The site on this bacterial MerR family transcriptional regulator posed a problem of mixed chemistry. Its helices and loops set arginines beside an aspartate, tyrosines and isoleucines, so an antibody Fv had to accommodate charged and hydrophobic groups at close quarters. All structures and binding effects described here came from computation, not experiment.

Target sequence: MNIKEVSDVTGLSADTIRYYERIGLIPKIARKSSGVRNFSESDVAILEFIRCFRSAGMSIERLIEYMGLVQAGDSTVEARIDLLKEEQEELRSRLSEIQQALDRLDYKIENYQTILRGAENQLFTDGGSSFKKGRG

Starting Fv: VH: QVQLQQSGPELEKPGASVKISCKASGYTDPDSETNWVKQSHGKSLEWIGLIEPAFGTASYNQKFRGKATLTVDKSSSTAYMDLLSLTSEDSAVYFCARHEIFSSNKDYWGSGTPVTVSS VL: DIELTQSPAIMSASPGEKVTMTCSASSSVEDIHWYQQKSGTSPKRWIYDTSNLDSGVPGRFSGSGSGNSYSLTISSVEAEDDATYYCQQTDDDQYTFGSGTKVEIK

Computed backbone of the complex, before any changes:
Amino acid sequence: MNIKEVSDVTGLSADTIRYYERIGLIPKIARKSSGVRNFSESDVAILEFIRCFRSAGMSIERLIEYMGLVQAGDSTVEARIDLLKEEQEELRSRLSEIQQALDRLDYKIENYQTILRGAENQLFTDGGSSFKKGRG
Amino acid sequence: QVQLQQSGPELEKPGASVKISCKASGYTDPDSETNWVKQSHGKSLEWIGLIEPAFGTASYNQKFRGKATLTVDKSSSTAYMDLLSLTSEDSAVYFCARHEIFSSNKDYWGSGTPVTVSS
Amino acid sequence: DIELTQSPAIMSASPGEKVTMTCSASSSVEDIHWYQQKSGTSPKRWIYDTSNLDSGVPGRFSGSGSGNSYSLTISSVEAEDDATYYCQQTDDDQYTFGSGTKVEIK
């Protein structure tokens, strides 16, 4: 696959893919005689894996460390799990913060409606029909 | 809303050095690269180089090796460019640009830093 | 370095006309980015990866091409399209911009 096809499948821009190659996050991609990149199925799988972790907020440094452990072979499985557990705990912490922010927003929306209704009722306070309880 | 704030205009003598800053305000991906671009009056754009913040690695246009030095402070979201041994040919507007390639795929540019080198 | 030659250097158009400009690369490239720069302002990326419009770019703009030859087309120009358009390659370690096509709207 060429870089345009890989970009379409992965949703990564061509410049993102080139950046990942440049910093060593992915192996150097084979080139055709024309000089253009020729991605294997393995290369695409690696890019999709990276995209998933990047969208979850894993830093470039951490992800390079993880990929290095993968390349070192099966002896590093325990270290990989430990690294992923560290990322999991960071995500759980961020999720808790987002939930708290959402709860605060929900409260403000509820109180905004109450305040707005009070203000609307005051608009109709002249002697006709406003605040019927005062007459009734 | 991301904005790139560049340091103000510079007026320098030949042989001096200048350091231009580019600070991102608002949310940006902390791993995004900063590119630097030169535009001389009435001329096209020249790419100077880029700096990636994960490892502090710079890549340079060969023409600007020894002229420009790129650095980054990831914690302050600020990139820097040092221009050395200024000559009149260095008189130009210098832009920084960030391409948010990981999350938003959005393009951000500073307003440019004019550098004038006069004898 | 991959040299990008843009043609024409300057063009005039009336509102409603179709405009096409080209970017020729000295060596085959994988894709081209396009930038719009209005007088006195910073460039803005307009089209990335040959054909993808950046956010907020009007649908009258399109990009196409492959290998050594790329183009930007405006299907029906408007007054706000008055600007200089630059192509860029980021294929290798030596990024380059084209010389620009200045579009003047009458």

Heavy- and light-chain residues carry the prefixes H: and L:, target residues carry none, and numbering is sequential along each chain. Initially, acidic light-chain residues faced Arg18 and Arg37, while the heavy chain covered Tyr19, Arg22, Arg54 and Ile60. Each mutant was made from the running best and compared with it.

The mutation of L:Glu30 to Tyr, in CDR-L1, ranked far worse. The glutamate had formed salt bridges with Arg18 and Arg37, hydrogen-bonded to the Arg37 backbone and packed against Ile3, Val36 and Arg37. The mutant could not be placed reliably, plausibly because a neutral ring cannot balance the arginines' charge.

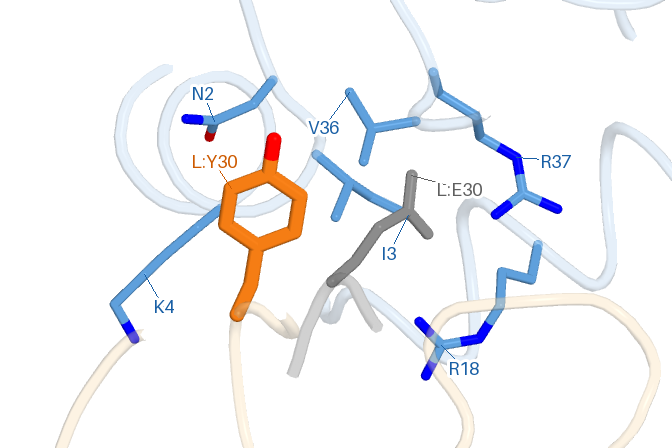
L:Glu30 to Tyr near Ile3, Arg18, Val36 and Arg37, with the old side chain gray, the new one orange and target residues blue. These views use one predicted model apiece and draw its polar contacts as dashes; a bond that most other predictions lack is treated as absent in the text.

Changing L:Glu30 to Trp had a strongly negative predicted effect. Again no dependable pose emerged, suggesting that a larger hydrophobic surface was no substitute for the carboxylate.

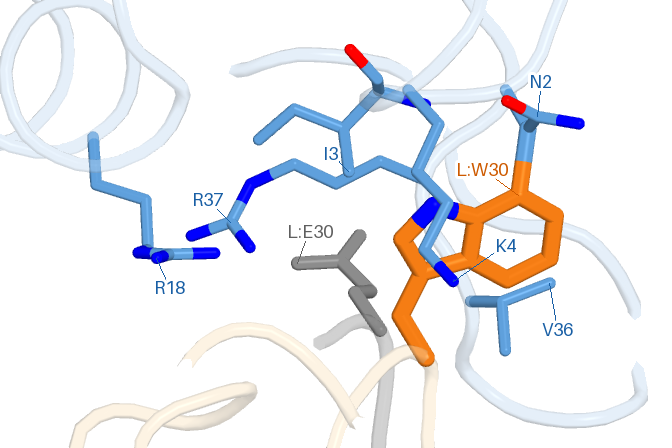
L:Glu30 to Trp near Ile3, Arg18, Val36 and Arg37.

Combining H:Ile101 to Thr in CDR-H3 with L:Tyr95 to Trp in CDR-L3 ranked better, giving a new running best. The threonine kept its backbone hydrogen bond to Thr16 without the isoleucine's packing, and the tryptophan only grazed Arg22, to which the tyrosine had hydrogen-bonded. L:His33 gained packing against Asp15, but these contacts did not clearly explain the improvement.

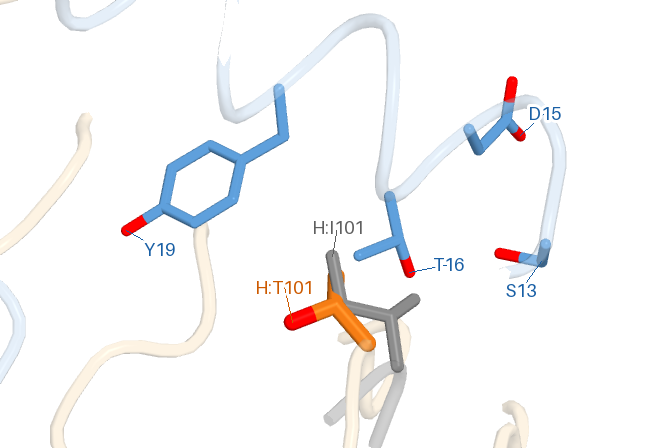
H:Ile101 to Thr beside Asp15, Thr16 and Tyr19.

For H:Asp29 to Ser, in CDR-H1, the predicted effect was negative. The salt bridge to Arg54 disappeared, as did the hydrogen bond from H:Asp31 to the Ile60 backbone. The acid had probably helped hold this loop against the target.

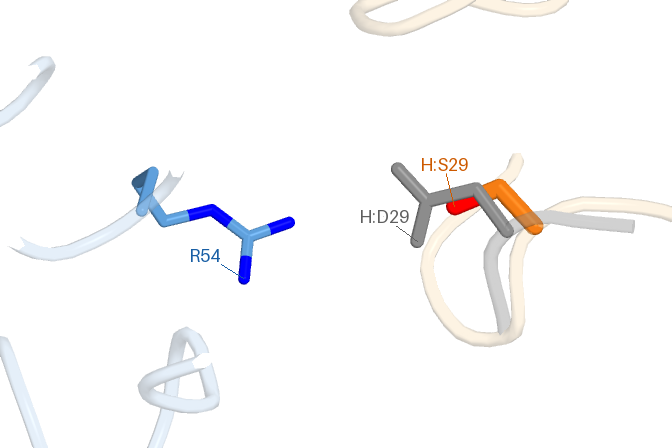
H:Asp29 to Ser beside Arg54.

The mutant with L:Asp31 to Gly, in CDR-L1, ranked better and became the running best. Glycine gave up a salt bridge to Arg18 and made no stable contact itself. Elsewhere, L:Asp93 paired with Arg22, the backbone hydrogen bond to Thr16 passed from H:Thr101 to H:Glu100, and H:Lys74 lost its salt bridge to Glu61. The benefit may have come from this wider rearrangement.

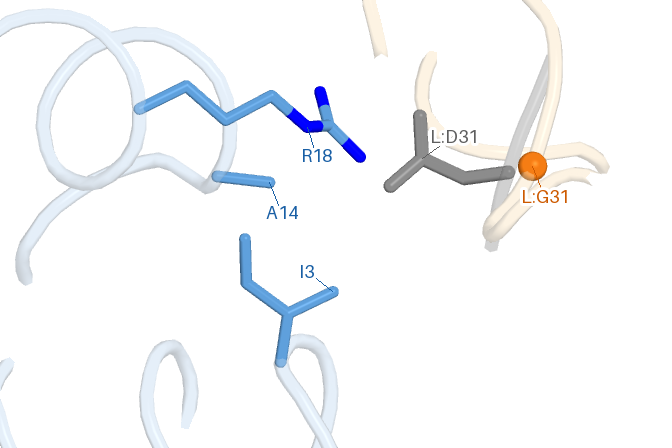
L:Asp31 to Gly near Ile3, Ala14 and Arg18.

Pairing H:Thr101 to Phe with H:Phe102 to Glu left the ranking essentially unchanged, and neither was retained. The new phenylalanine packed against Asp15, Thr16 and Tyr19 but lacked the threonine's hydrogen bonds to Tyr20 and Arg54. The glutamate replaced packing on Arg54 and Ser55 with a salt bridge to Arg54 and hydrogen bonds to Tyr20 and Thr16. Gains and losses apparently cancelled.

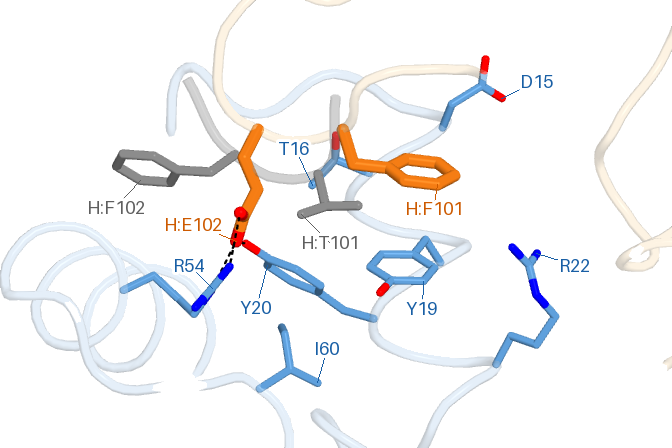
H:Thr101 to Phe and H:Phe102 to Glu among Thr16, Tyr19, Tyr20 and Arg54.

Together, H:Phe55 to Val, H:Phe102 to Glu, L:Gly31 back to Asp and L:Asp49 to Glu had a positive predicted effect, and all passed into the running best. The pose shifted, with H:Val55 in CDR-H2 resting on Ile23 whereas the phenylalanine had lain against Glu61 and Ile64. H:Glu102 engaged Tyr20 and Arg54, and L:Asp31 regained Arg18. In CDR-L2, where the aspartate had hardly reached Ala14, the longer L:Glu49 hydrogen-bonded to the backbone of Ala14 and Asp15, despite the latter's like charge. H:Glu52 also gained a salt bridge to Arg22, while H:Asp31 lost its own to Arg54. No single mutation could be credited.

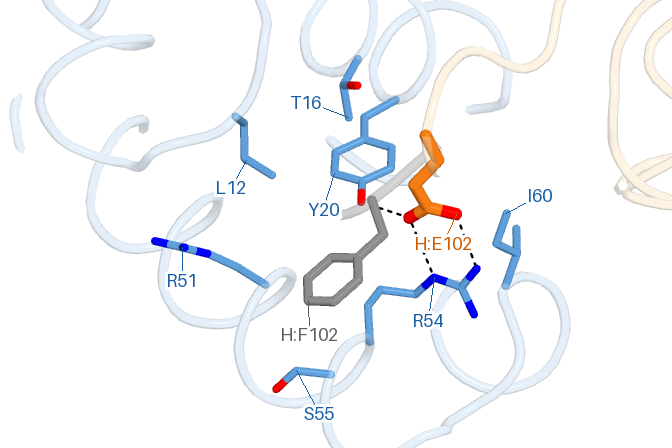
H:Phe102 to Glu among Thr16, Tyr20, Arg54 and Ser55.

A mutant carrying H:Asn105 to Ser, L:Ser28 to Asn, L:Asp31 to Tyr and L:Asp91 to Ser ranked far worse. The first two positions were peripheral, but both aspartates had formed salt bridges with Arg18, and L:Glu30 now lost its bridge to that residue too. The tyrosine packed on Ile3 and Ala14 and hydrogen-bonded to Asp15, which probably could not make up for leaving Arg18 without acidic partners.

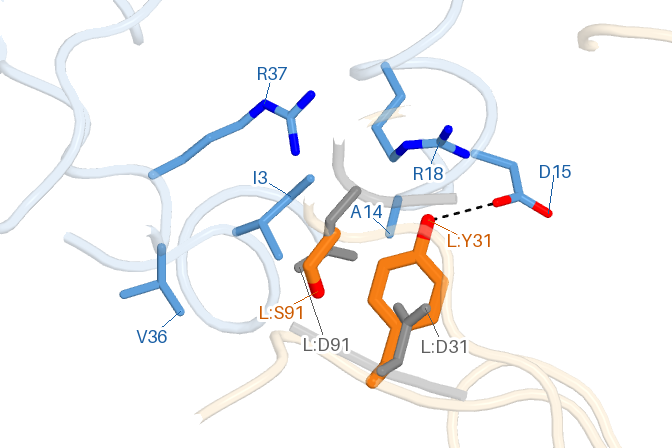
L:Asp31 to Tyr and L:Asp91 to Ser around Asp15, Arg18 and Arg37.

The charge reversal H:Glu33 to Arg, in CDR-H1, ranked about the same and was not kept. It exchanged a salt bridge with Arg22 for one with Asp15, while placing a positive charge near Arg22. With opposite charges in reach, this position seemed able to use either partner.

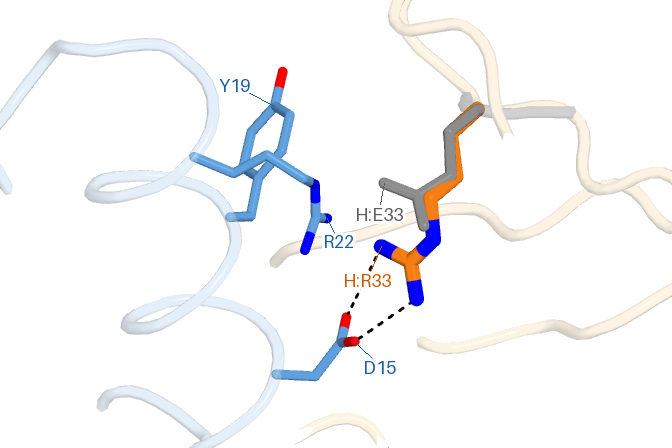
H:Glu33 to Arg near Asp15, Tyr19 and Arg22.

With H:Glu102 to Leu, the predicted effect was neutral, so the glutamate stayed. Leucine lost the hydrogen bond to Tyr20 and the salt bridge to Arg54 but packed against Thr16, Tyr19, Tyr20 and Ile60. Hydrophobic contact appeared to serve this pocket about as well as polar pairing.

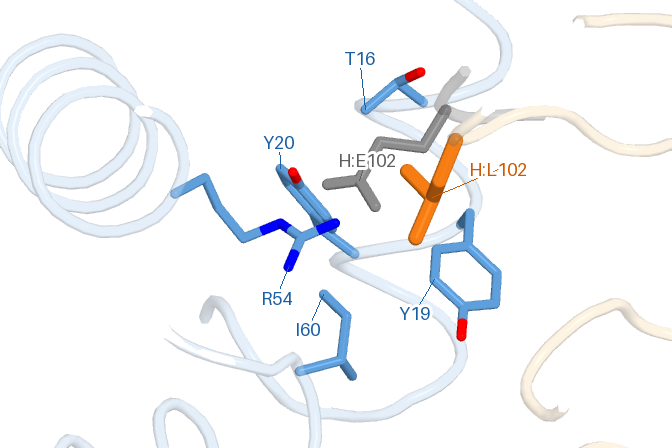
H:Glu102 to Leu among Thr16, Tyr19, Tyr20, Arg54 and Ile60.

Introducing L:Glu30 to His alongside L:Trp95 to Asp had a strongly negative predicted effect. The mutations removed the carboxylate between Arg18 and Arg37 and the ring that now lay against Arg22, and no credible pose remained. This fitted the earlier substitutions of L:Glu30, although the change at L:95 may have contributed.

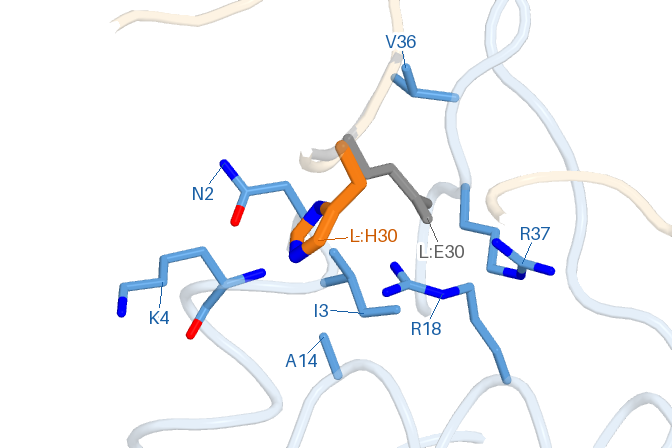
L:Glu30 to His, overlaid on the earlier design's pose, near Ile3, Arg18, Val36 and Arg37.

H:Thr101 to Val with L:Asp31 to Asn ranked level with the running best, which stood. Valine, similar in shape to threonine, preserved the backbone hydrogen bond to Thr16 and the packing on Tyr19, and also touched Asp15. Asparagine turned the Arg18 salt bridge into a hydrogen bond, presumably tolerable while L:Glu30 and L:Asp91 still supplied charge.

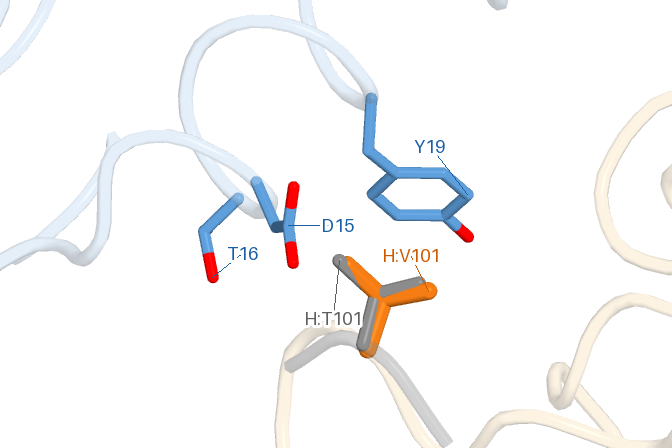
H:Thr101 to Val beside Asp15, Thr16 and Tyr19.

On its own, H:Asn105 to Ser made no appreciable difference to the ranking and was set aside. This CDR-H3 residue lost only a marginal contact with Asp15, suggesting that the light-chain mutations had caused the drop when it was tried in combination.

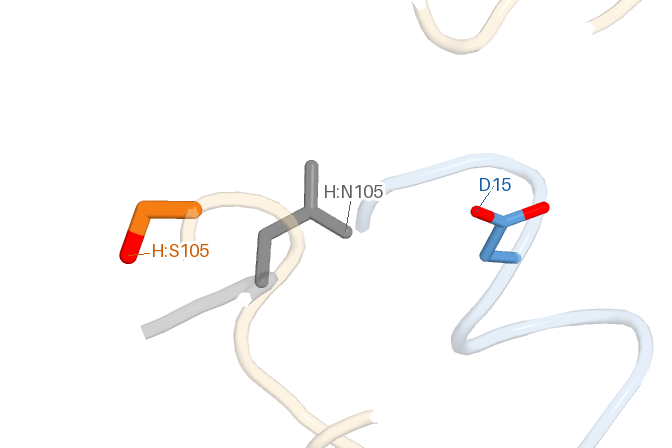
H:Asn105 to Ser near Asp15.

The combination of H:Leu50 to Tyr, L:Ser28 to Met, L:Glu49 to Lys and L:Thr90 to Tyr ranked far worse. Its placement was too uncertain to assign contacts. Lysine could not accept the backbone hydrogen bonds that L:Glu49 had made at Ala14 and Asp15, and the tyrosines may have crowded positions near Arg22 and Arg18, but these possibilities could not be separated.

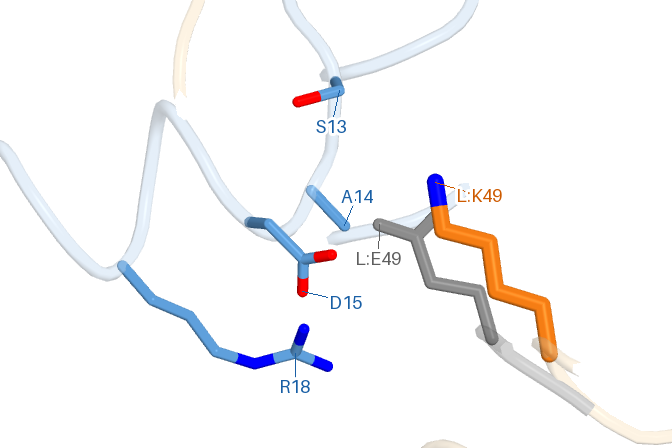
L:Glu49 to Lys near Ser13, Ala14, Asp15 and Arg18.

The predicted effect was negative for H:Asp31 to Gly, H:Leu50 to Val, L:Ser27 to Asn and L:Ser28 to Met together. All had been at the fringe of the interface, and afterwards only the methionine made steady contact, with Ser34. The cost may have been indirect, since H:Glu52 lost its salt bridge to Arg22, H:Val55 left Ile23 and H:Thr101 left Tyr19.

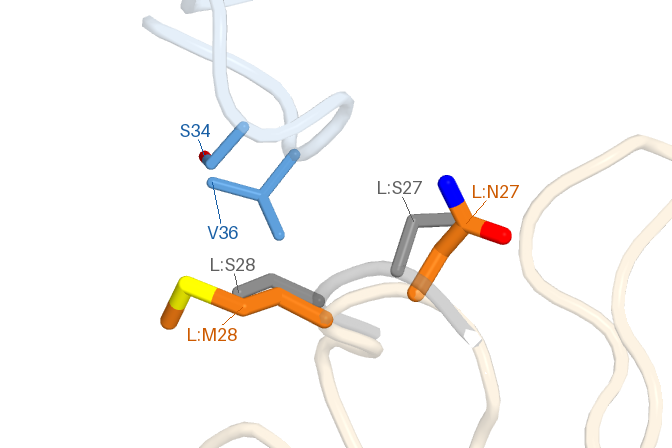
L:Ser27 to Asn and L:Ser28 to Met beside Ser34 and Val36.

Exchanging H:Glu102 to Asp and L:Asp31 to Glu ranked worse, although both charges were conserved. H:Asp102 still engaged Tyr20 and Arg54, whereas L:Glu31 merely brushed Ala14 and Arg18 and made no salt bridge. Since glycine had done well at L:31 without that bridge, a poor fit of the longer side chain was a possible cause, though the heavy-chain mutation could not be excluded.

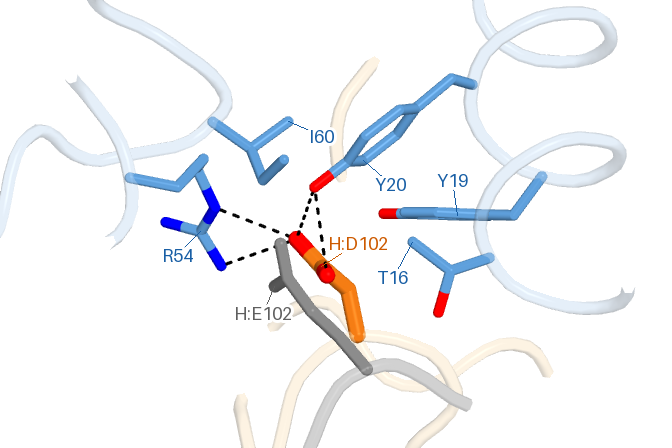
H:Glu102 to Asp among Thr16, Tyr19, Tyr20, Arg54 and Ile60.

The best design overall was therefore the seventh mutant, which ranked far better than the start and had a confidently predicted interface. It carried H:Phe55 to Val, H:Ile101 to Thr, H:Phe102 to Glu, L:Asp49 to Glu and L:Tyr95 to Trp.

Final Fv: VH: QVQLQQSGPELEKPGASVKISCKASGYTDPDSETNWVKQSHGKSLEWIGLIEPAVGTASYNQKFRGKATLTVDKSSSTAYMDLLSLTSEDSAVYFCARHETESSNKDYWGSGTPVTVSS VL: DIELTQSPAIMSASPGEKVTMTCSASSSVEDIHWYQQKSGTSPKRWIYETSNLDSGVPGRFSGSGSGNSYSLTISSVEAEDDATYYCQQTDDDQWTFGSGTKVEIK

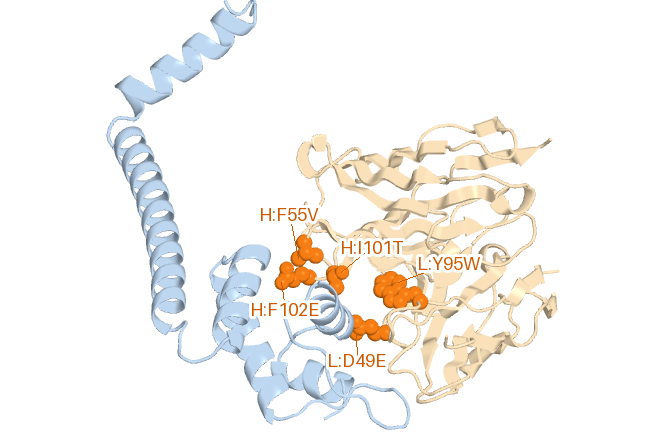
The final complex, with the target pale blue, the binder pale orange and side chains that differ from the start as orange spheres.

Above all, the predictions favored acidic partners for Arg18 and Arg37, with glutamate at L:30 supported by aspartate at L:91, while L:31 accepted Asp, Asn or Gly in the settings tried. They also favored an acid within reach of Arg54, although in the final pose leucine served as well as glutamate at H:102, beside Tyr20. The preferred design used a compact residue at H:101 against Thr16 and Tyr19, a hydrogen-bond acceptor at L:49 for the Ala14 and Asp15 backbone, small hydrophobic residues at H:54 and H:55 for Ile60 and Ile23, and H:Glu33, H:Glu52 and L:Trp95 around Arg22. Several of these choices were supported only in combination. The predictions argued against aromatic rings at L:30, stripping several acids from around Arg18, and assuming that aspartate and glutamate are interchangeable.